# Substitutions in a nanobody against a Mailhella chaperone

Target, a type III secretion system chaperone from Mailhella: MSQYVPYLEALNRETGLDIQLSASGGAQLMLEGRGMLLQWLEAQAMFIVYIELGTLSGWRDEEVLRQLLSANFLLLQTEGGALSYHPAANMVGMNYAISVYGLTAEDFVRRLDAVILLAEQWQERLRRMEAEQEKLAVRAVEGGEETPSDADPYVSMQMLRI

Starting nanobody, numbered sequentially along the chain: QVQLQESGGGLVQAGGSLRLSCTTSGFDKDNTIFSWFRQAPGEEREFVGRIIFDGDNARYADSVKGRFTISRDNAKNTFYLQMNSLKTEDTAVYYCAAFNFLDIDVYWGQGTQVTVSS

Predicted starting complex, target first:
Amino acid sequence: MSQYVPYLEALNRETGLDIQLSASGGAQLMLEGRGMLLQWLEAQAMFIVYIELGTLSGWRDEEVLRQLLSANFLLLQTEGGALSYHPAANMVGMNYAISVYGLTAEDFVRRLDAVILLAEQWQERLRRMEAEQEKLAVRAVEGGEETPSDADPYVSMQMLRI
Amino acid sequence: QVQLQESGGGLVQAGGSLRLSCTTSGFDKDNTIFSWFRQAPGEEREFVGRIIFDGDNARYADSVKGRFTISRDNAKNTFYLQMNSLKTEDTAVYYCAAFNFLDIDVYWGQGTQVTVSS
């Protein structure tokens, strides 16, 4: 009997879902329109919880990635989670490791609720980062136009970076 | 052991449609995320879209949103890229990619050419 069973049962009871782990210990689910991955690590007796925050838009992606990495400093702004990016899926998300040692099934569910609420805040923060970088990229293109005479407006020759 | 193979590329007129297939083997589909990318000559590989589940959780690049749809047939171990309202700028080699979230490796297909003529 695997150690994860009481925790998964409590989660299913509280959410009304029927989450089942695959043979490899994972589950992919949608919760309130967001993608969530739940992975049990048998040897460590822990869950890895991944919550999708969004994608990179292509507007100044290096700056968005720099801001995300900066926010991971000491894990304080993420309350112990890690912001992450997987380029093969253009997936920005947050990872949390939750050990079951010393944790009741009810506390696990409360921990997940807290993580989900924080992920909602980070989804909004990411959306704002993306909007700001798009605005800056559009201004750089438009602001590169000059009309030194009235005859010939220019588009900036500087290419947008992605 | 793991394999990804694209098919269905070809020449199509602008405004037309084409469906690409990615046949997979050796993946635990419950723990694997599948994506489409494309690469035009002289450019970097560009994300097109991904699917996590059966199609209800898909994400697309802004340049293809509303025109392209990703779907999956688990019985055939195949996922698809339906491309509608094609434009000449969609001309590229299209790749499927996979990663398992227990594994750091990304696996790529060999690509299939799509050419959209005006």
């Amino acid at each position: 009997m695997s150690q994860y069973v009481p925790y998964l049962e409590a989660l299913n009871r509280e959410t009304g879902l029927d989450i089942q782990l695959s043979a490899s210990g994972g589950a992919q689910l949608m919760l309130e329109g967001r993608g969530m991955l739940l992975q049990w690590l048998e040897a460590q007796a822990m869950f890895i919880v991944y919550i999708e925050l969004g994608t990179l838009s292509g507007w100044r992606d290096e700056e968005v990635l720099r801001q995300l990495l900066s926010a991971n400093f000491l894990l304080l702004q993420t309350e112990g989670g890690a912001l992450s990016y997987h380029p093969a899926a253009n997936m920005v998300g947050m990872n949390y490791a939750i050990s079951v040692y010393g944790l009741t099934a009810e506390d696990f569910v409360r921990r997940l609720d807290a993580v989900i609420l924080l992920a909602e805040q980070w989804q909004e923060r990411l959306r704002r980062m993306e909007a700001e970088q798009e605005k800056l990229a559009v201004r750089a293109v438009e602001g590169g136009e000059e009309t030194p005479s009235d005859a010939d407006p220019y588009v900036s020759m500087q290419m947008l970076r992605i | 052991q793991v394999q990804l193979q694209e098919s269905g590329g070809g020449l199509v007129q602008a405004g037309g449609s084409l469906r690409l297939s990615c046949t997979t083997s050796g993946f635990d589909k419950d723990n694997t995320i599948f994506s489409w990318f494309r690469q035009a000559p002289g450019e970097e590989r560009e994300f097109v879209g991904r699917i996590i589940f059966d199609g209800d959780n898909a994400r697309y690049a802004d340049s293809v949103k509303g025109r392209f749809t990703i779907s999956r047939d688990n019985a055939k171990n195949t996922f698809y890229l339906q491309m509608n309202s094609l434009k000449t700028e969609d001309t590229a080699v299209y790749y499927c990619a996979a990663f398992n979230f227990l594994d750091i490796d990304v696996y790529w297909g060999q690509g299939t050419q799509v050419t959209v003529s005006s």

All structures and binding outcomes here came from prediction, and none was measured.

## 1. Phe53Leu

Phe53Leu, in CDR2, was predicted to be harmless, and the starting design remained the reference. Phe53 had rested against target Gln28; leucine kept that contact and added target Leu29, suggesting that an aromatic ring was not required there.

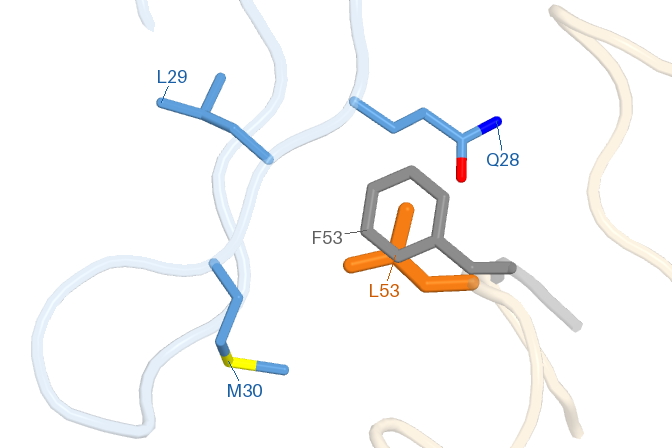
Phe53Leu beside target Gln28, Leu29 and Met30, with the old side chain gray, the new one orange and target residues blue. Each close-up shows one of several predicted models, with close polar atoms joined by dashes; the text follows the consensus of the predictions, so the two can differ.

## 2. Arg50Phe

The CDR2 substitution Arg50Phe was predicted to diminish binding severely and was discarded. Arg50 had formed a salt bridge with target Glu52, hydrogen-bonded to the backbone of target Ala89, and lain against target Ala89 and Met91. With phenylalanine, the nanobody could not be placed reliably, plausibly because the ring supplied neither the charge nor the hydrogen-bond donors.

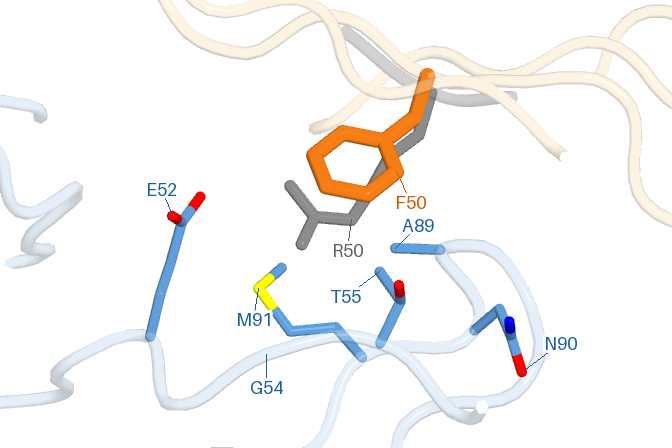
Arg50Phe with target Glu52, Ala89 and Met91.

## 3. Arg59Ser

Predicted binding was essentially unchanged by Arg59Ser in CDR2, so the reference stood. Arg59 had also formed a salt bridge with target Glu52 and leaned on target Thr55. Serine only grazed Thr55, while binder Phe101 gained contact with target Tyr50. This second salt bridge appeared dispensable, perhaps because Arg50 still paired with the glutamate.

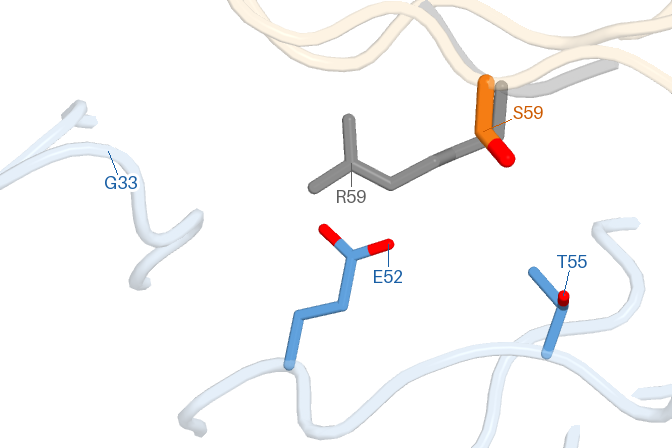
Arg59Ser near target Gly33, Glu52 and Thr55.

## 4. Ile52Asn

Ile52Asn, also in CDR2, was predicted to be neutral and was not kept. Isoleucine had only brushed target Gln28, Leu37, Glu52 and Met91, and asparagine made similarly faint contact with target Met30 and Glu52. There was apparently little packing to lose.

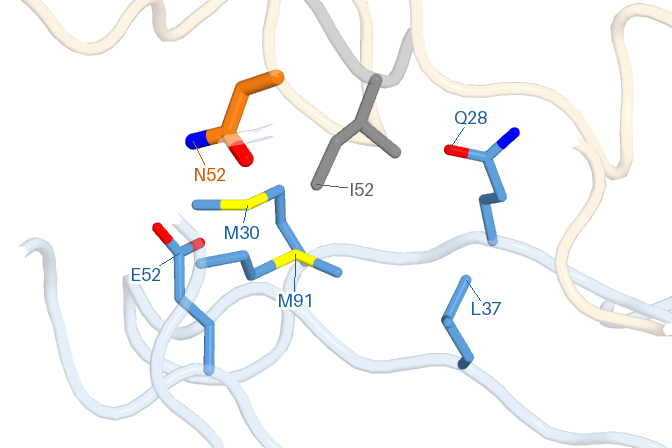
Ile52Asn among target Gln28, Met30, Leu37, Glu52 and Met91.

## 5. Thr32Ile

Thr32Ile, in CDR1, was predicted to boost binding, and this variant became the reference. Threonine had made no consistent target contact, and isoleucine scarcely reached target Gln28. So small a contact did not explain the gain.

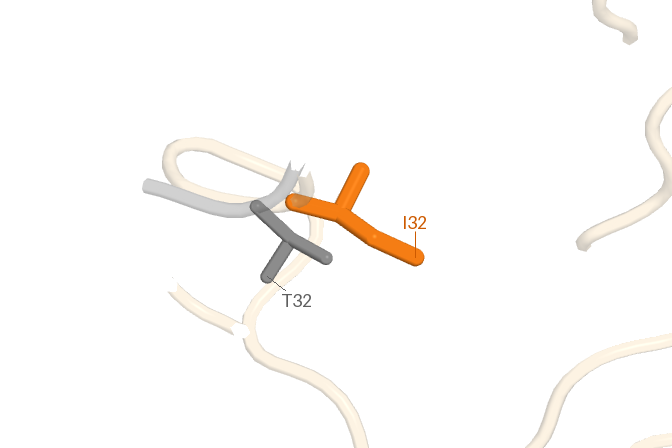
Thr32Ile, with no target residue near enough to be drawn.

## 6. Leu102Phe

In CDR3, Leu102Phe was predicted to neither help nor harm, leaving the reference unchanged. Leucine had touched target Gln39, and the larger ring extended to target Leu41 and Ile48 as well. Meanwhile, binder framework residue Phe47 lost contact with target Ala89, which may have offset the added surface.

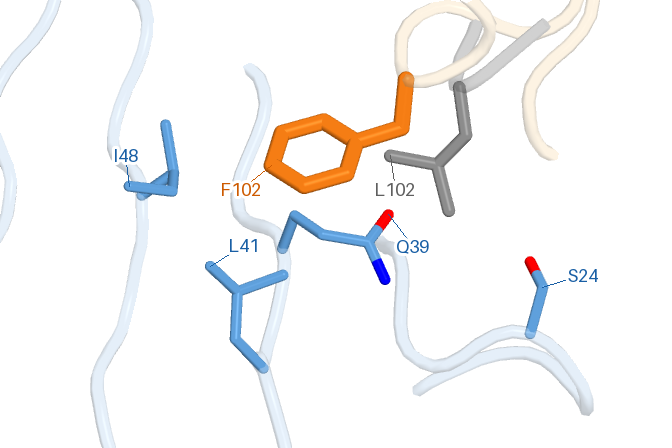
Leu102Phe with target Gln39, Leu41 and Ile48.

## 7. Asp30Thr/Ser35Ile/Arg50Trp/Arg59Tyr

Asp30Thr/Ser35Ile/Arg50Trp/Arg59Tyr, spanning CDR1 and CDR2, was predicted to be very harmful and was dropped. In the reference, Asp30 contacted target Ser22 and made a backbone hydrogen bond to target Gln28, Ser35 hydrogen-bonded to the backbone of target Ala88, and both arginines paired with target Glu52.

The variant gave no trustworthy binding geometry. Losing Arg50 could have been enough, as in variant 2, but the four effects could not be separated.

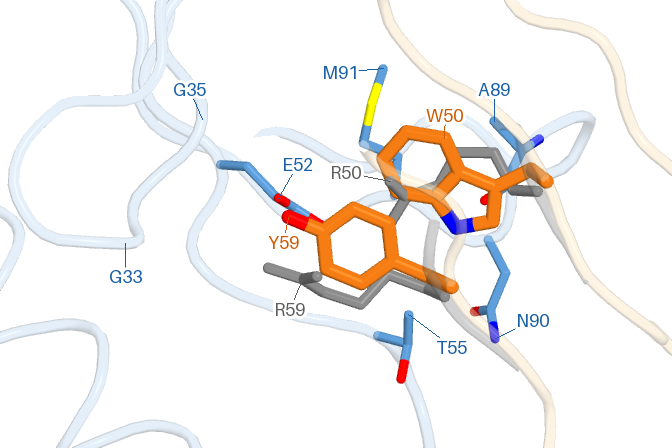
Arg50Trp and Arg59Tyr near target Glu52, Thr55, Ala89 and Met91, with the variant laid onto the earlier design's pose.

## 8. Ala97Val

Ala97Val, at the base of CDR3, was predicted to be helpful and joined Thr32Ile in the reference. Alanine had no lasting target contact, whereas valine just reached target Ala88. Elsewhere, binder Phe53 lost a backbone hydrogen bond to target Gln28. The branched side chain may have filled space beside the target's Ala88 loop, though the contacts did not clearly account for the gain.

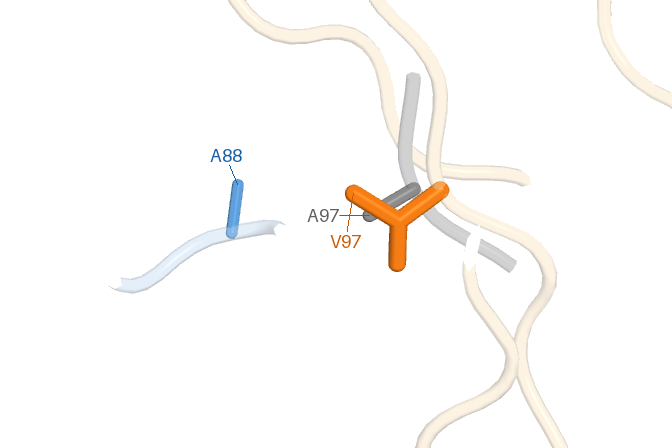
Ala97Val next to target Ala88.

## 9. Phe99Leu

Binding was predicted to diminish sharply with the CDR3 substitution Phe99Leu, which was rejected. Phe99 had covered target His86, Ala88 and Ala89, but leucine reached only His86. Binder Asp30, Phe53 and Phe101 also lost contact with target Ser22, Leu37 and Gln39, respectively. The broad, flat ring probably spanned the small alanine side chains in a way that leucine, although hydrophobic, could not.

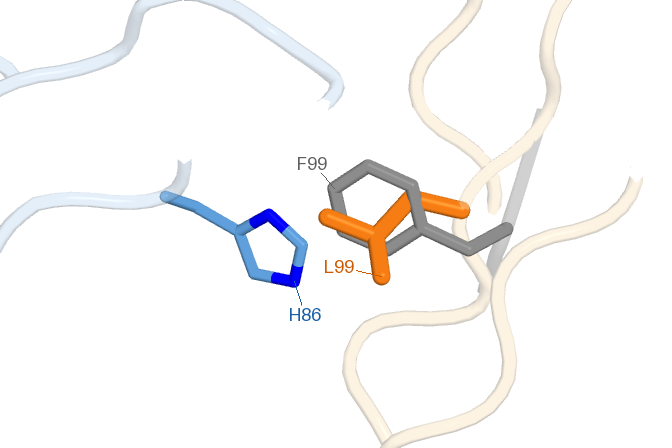
Phe99Leu beside target His86, with the old binder laid onto the new pose.

## 10. Ile52Thr

Ile52Thr, in CDR2, was predicted to be harmful and was set aside. In the current reference, Ile52 sat against target Met91; threonine met target Met30 instead. Binder Asp28 lost its hydrogen bond to target Ser24, and binder Phe101 parted from target Gln39. Asparagine had been tolerated when Ile52 made only glancing contacts, so a small polar residue may have cost more once there was hydrophobic packing to lose.

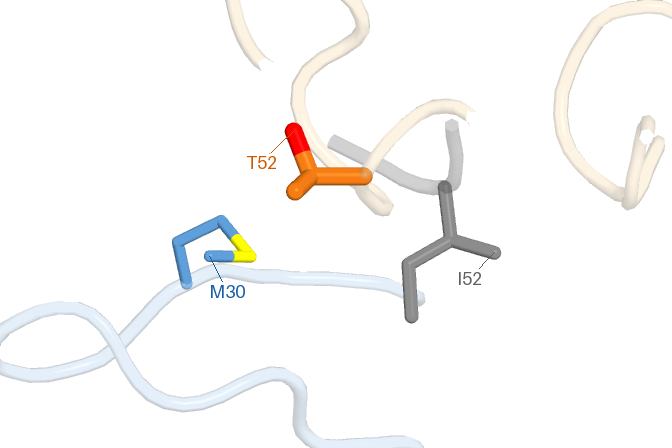
Ile52Thr beside target Met30, with the old binder laid onto the new pose.

## 11. Leu102Phe

On the reference that now carried Val97, Leu102Phe was again predicted to be harmless and was not adopted. Both CDR3 side chains lay against target Gln39. Binder Asp28 gained a hydrogen bond to target Ser22, and binder Ile32 and Phe53 gained backbone hydrogen bonds to target Gln28, yet these additions brought no evident benefit.

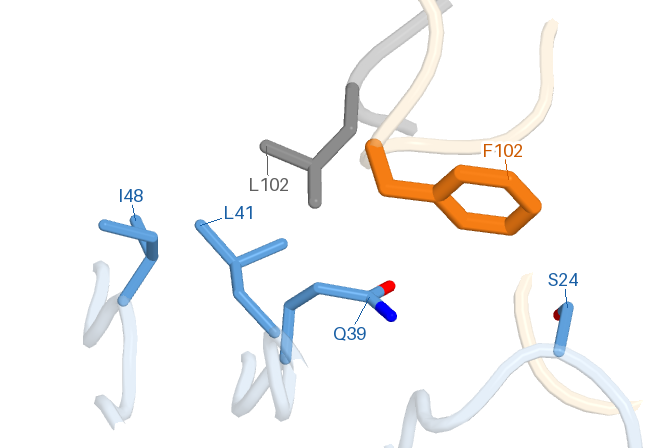
Leu102Phe near target Ser24, Gln39, Leu41 and Ile48.

## 12. Val106Asp

Val106Asp, in CDR3, made little difference to predicted binding, and the reference kept valine. Aspartate preserved valine's contact with target Ala88 and added target His86, while binder Phe101 lost target Gln39. Tolerance of a charge suggested a position partly exposed to solvent.

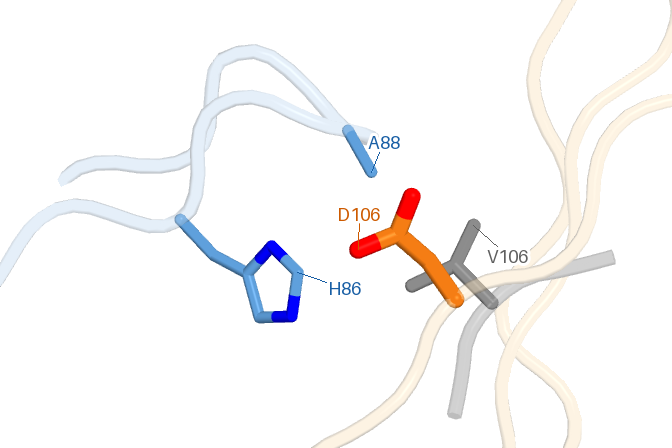
Val106Asp with target His86 and Ala88.

## 13. Asp30Glu/Ile33Leu/Arg50Tyr/Val106Leu

Spread over all three CDRs, Asp30Glu/Ile33Leu/Arg50Tyr/Val106Leu was predicted to diminish binding greatly and was discarded. Asp30 had contacted target Ser22 and Gln28, Ile33 target Met91, and Val106 target Ala88, while Arg50 had held target Glu52 and Ala89.

No dependable pose emerged for the variant. Three substitutions were conservative, making Arg50Tyr the likeliest cause in light of variant 2, although it was not tested alone.

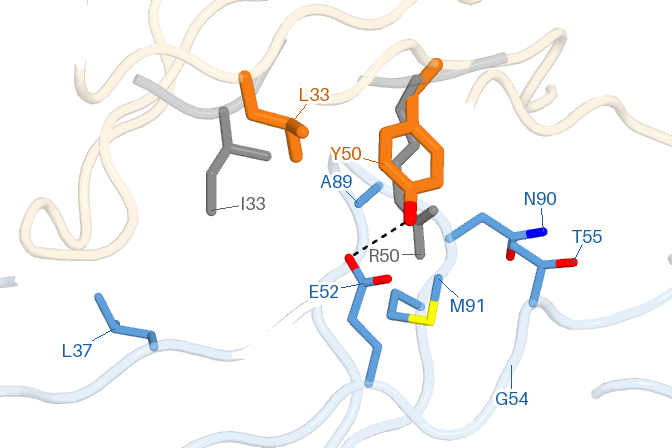
Arg50Tyr and Ile33Leu with target Leu37, Glu52, Ala89 and Met91.

## 14. Ile52Trp/Phe53Trp/Ala58Thr/Phe99Leu

The CDR2 and CDR3 combination Ile52Trp/Phe53Trp/Ala58Thr/Phe99Leu was predicted to be harmful, so the reference held. Trp52 kept isoleucine's contact with target Met91 and added target Gln28, Gly35, Met36 and Tyr50. Trp53 exchanged phenylalanine's packing against target Gln28, Leu29, Gly35 and Leu37 for a backbone hydrogen bond to Gln28. Position 58 made no steady contact before or after.

Leu99 again failed to reach target Ala88 and Ala89, and binder Phe101 lost target Gln39. The penalty was smaller than for Phe99Leu alone, suggesting that the other substitutions together partly compensated.

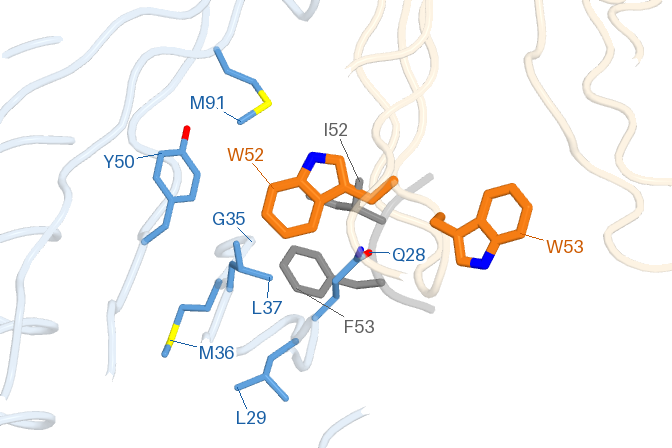
Ile52Trp and Phe53Trp among target Gln28, Gly35, Met36, Tyr50 and Met91.

## 15. Asn31Asp/Ile52Trp/Gly55Leu/Phe101Leu

Asn31Asp/Ile52Trp/Gly55Leu/Phe101Leu was predicted to boost binding and became the reference. In CDR1, Asp31 traded asparagine's hydrogen bond to target Ser24 for packing and a hydrogen bond with target Gln28. In CDR2, Trp52 retained target Met91, added target Gly35, Met36 and Tyr50, and also hydrogen-bonded to Gln28. Leu55 settled against target Gln28 and Leu29, where glycine had made no steady contact. In CDR3, Leu101 only skimmed target Leu37, giving up phenylalanine's packing there and at target Gln39.

The pose shifted. Binder Arg59 gained a hydrogen bond to the backbone of target Gly33, Arg50 lost its bond to the backbone of target Ala89, and binder Asp28 and Asp30 released target Ser24 and Ser22. Fuller coverage of the target's strands plausibly outweighed these losses, but no single substitution could be credited.

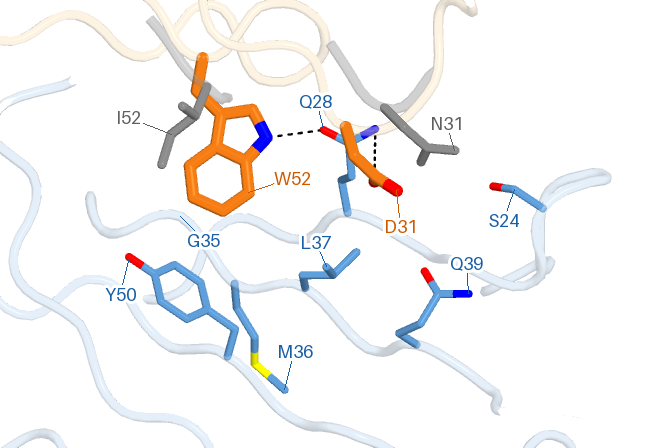
Ile52Trp and Asn31Asp with target Ser24, Gln28, Gly35, Met36 and Tyr50.

## The final design and what the predictions favored

Variant 15 was the best design overall: QVQLQESGGGLVQAGGSLRLSCTTSGFDKDDIIFSWFRQAPGEEREFVGRIWFDLDNARYADSVKGRFTISRDNAKNTFYLQMNSLKTEDTAVYYCVAFNLLDIDVYWGQGTQVTVSS

It carried Asn31Asp/Thr32Ile/Ile52Trp/Gly55Leu/Ala97Val/Phe101Leu and was predicted to bind far better than the starting nanobody, with a confidently modelled interface.

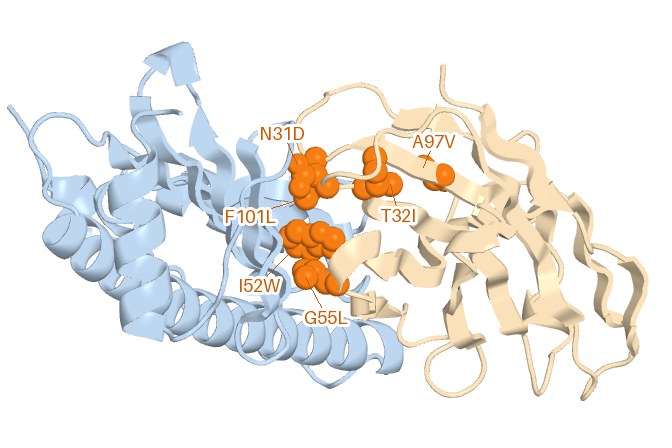
The final complex, with the target pale blue, the binder pale orange and side chains that differ from the start as orange spheres.

The predictions favored keeping two binder anchors: arginine at 50, pairing with target Glu52 beside Ala89 and Met91, and phenylalanine at 99, covering target His86, Ala88 and Ala89. Around them, binder Ser35 hydrogen-bonded to the backbone of target Ala88, while binder Ile33, Phe37 and Phe47 lined the target's Ala88 to Met91 stretch. These supporting positions were never varied alone.

Branched hydrophobic residues, isoleucine at binder position 32 and valine at 97, were each favored despite minimal target contact. Asp31, Trp52, Leu55 and Leu101 were favored as a set, which brought bulky side chains onto the target's strands and hydrogen-bond partners to target Gln28.

Binder positions 53, 59, 102 and 106 tolerated the single substitutions tried, without predicted gain. The predictions argued against an aromatic residue in place of Arg50, leucine in place of Phe99, and threonine at 52 once that position rested against target Met91.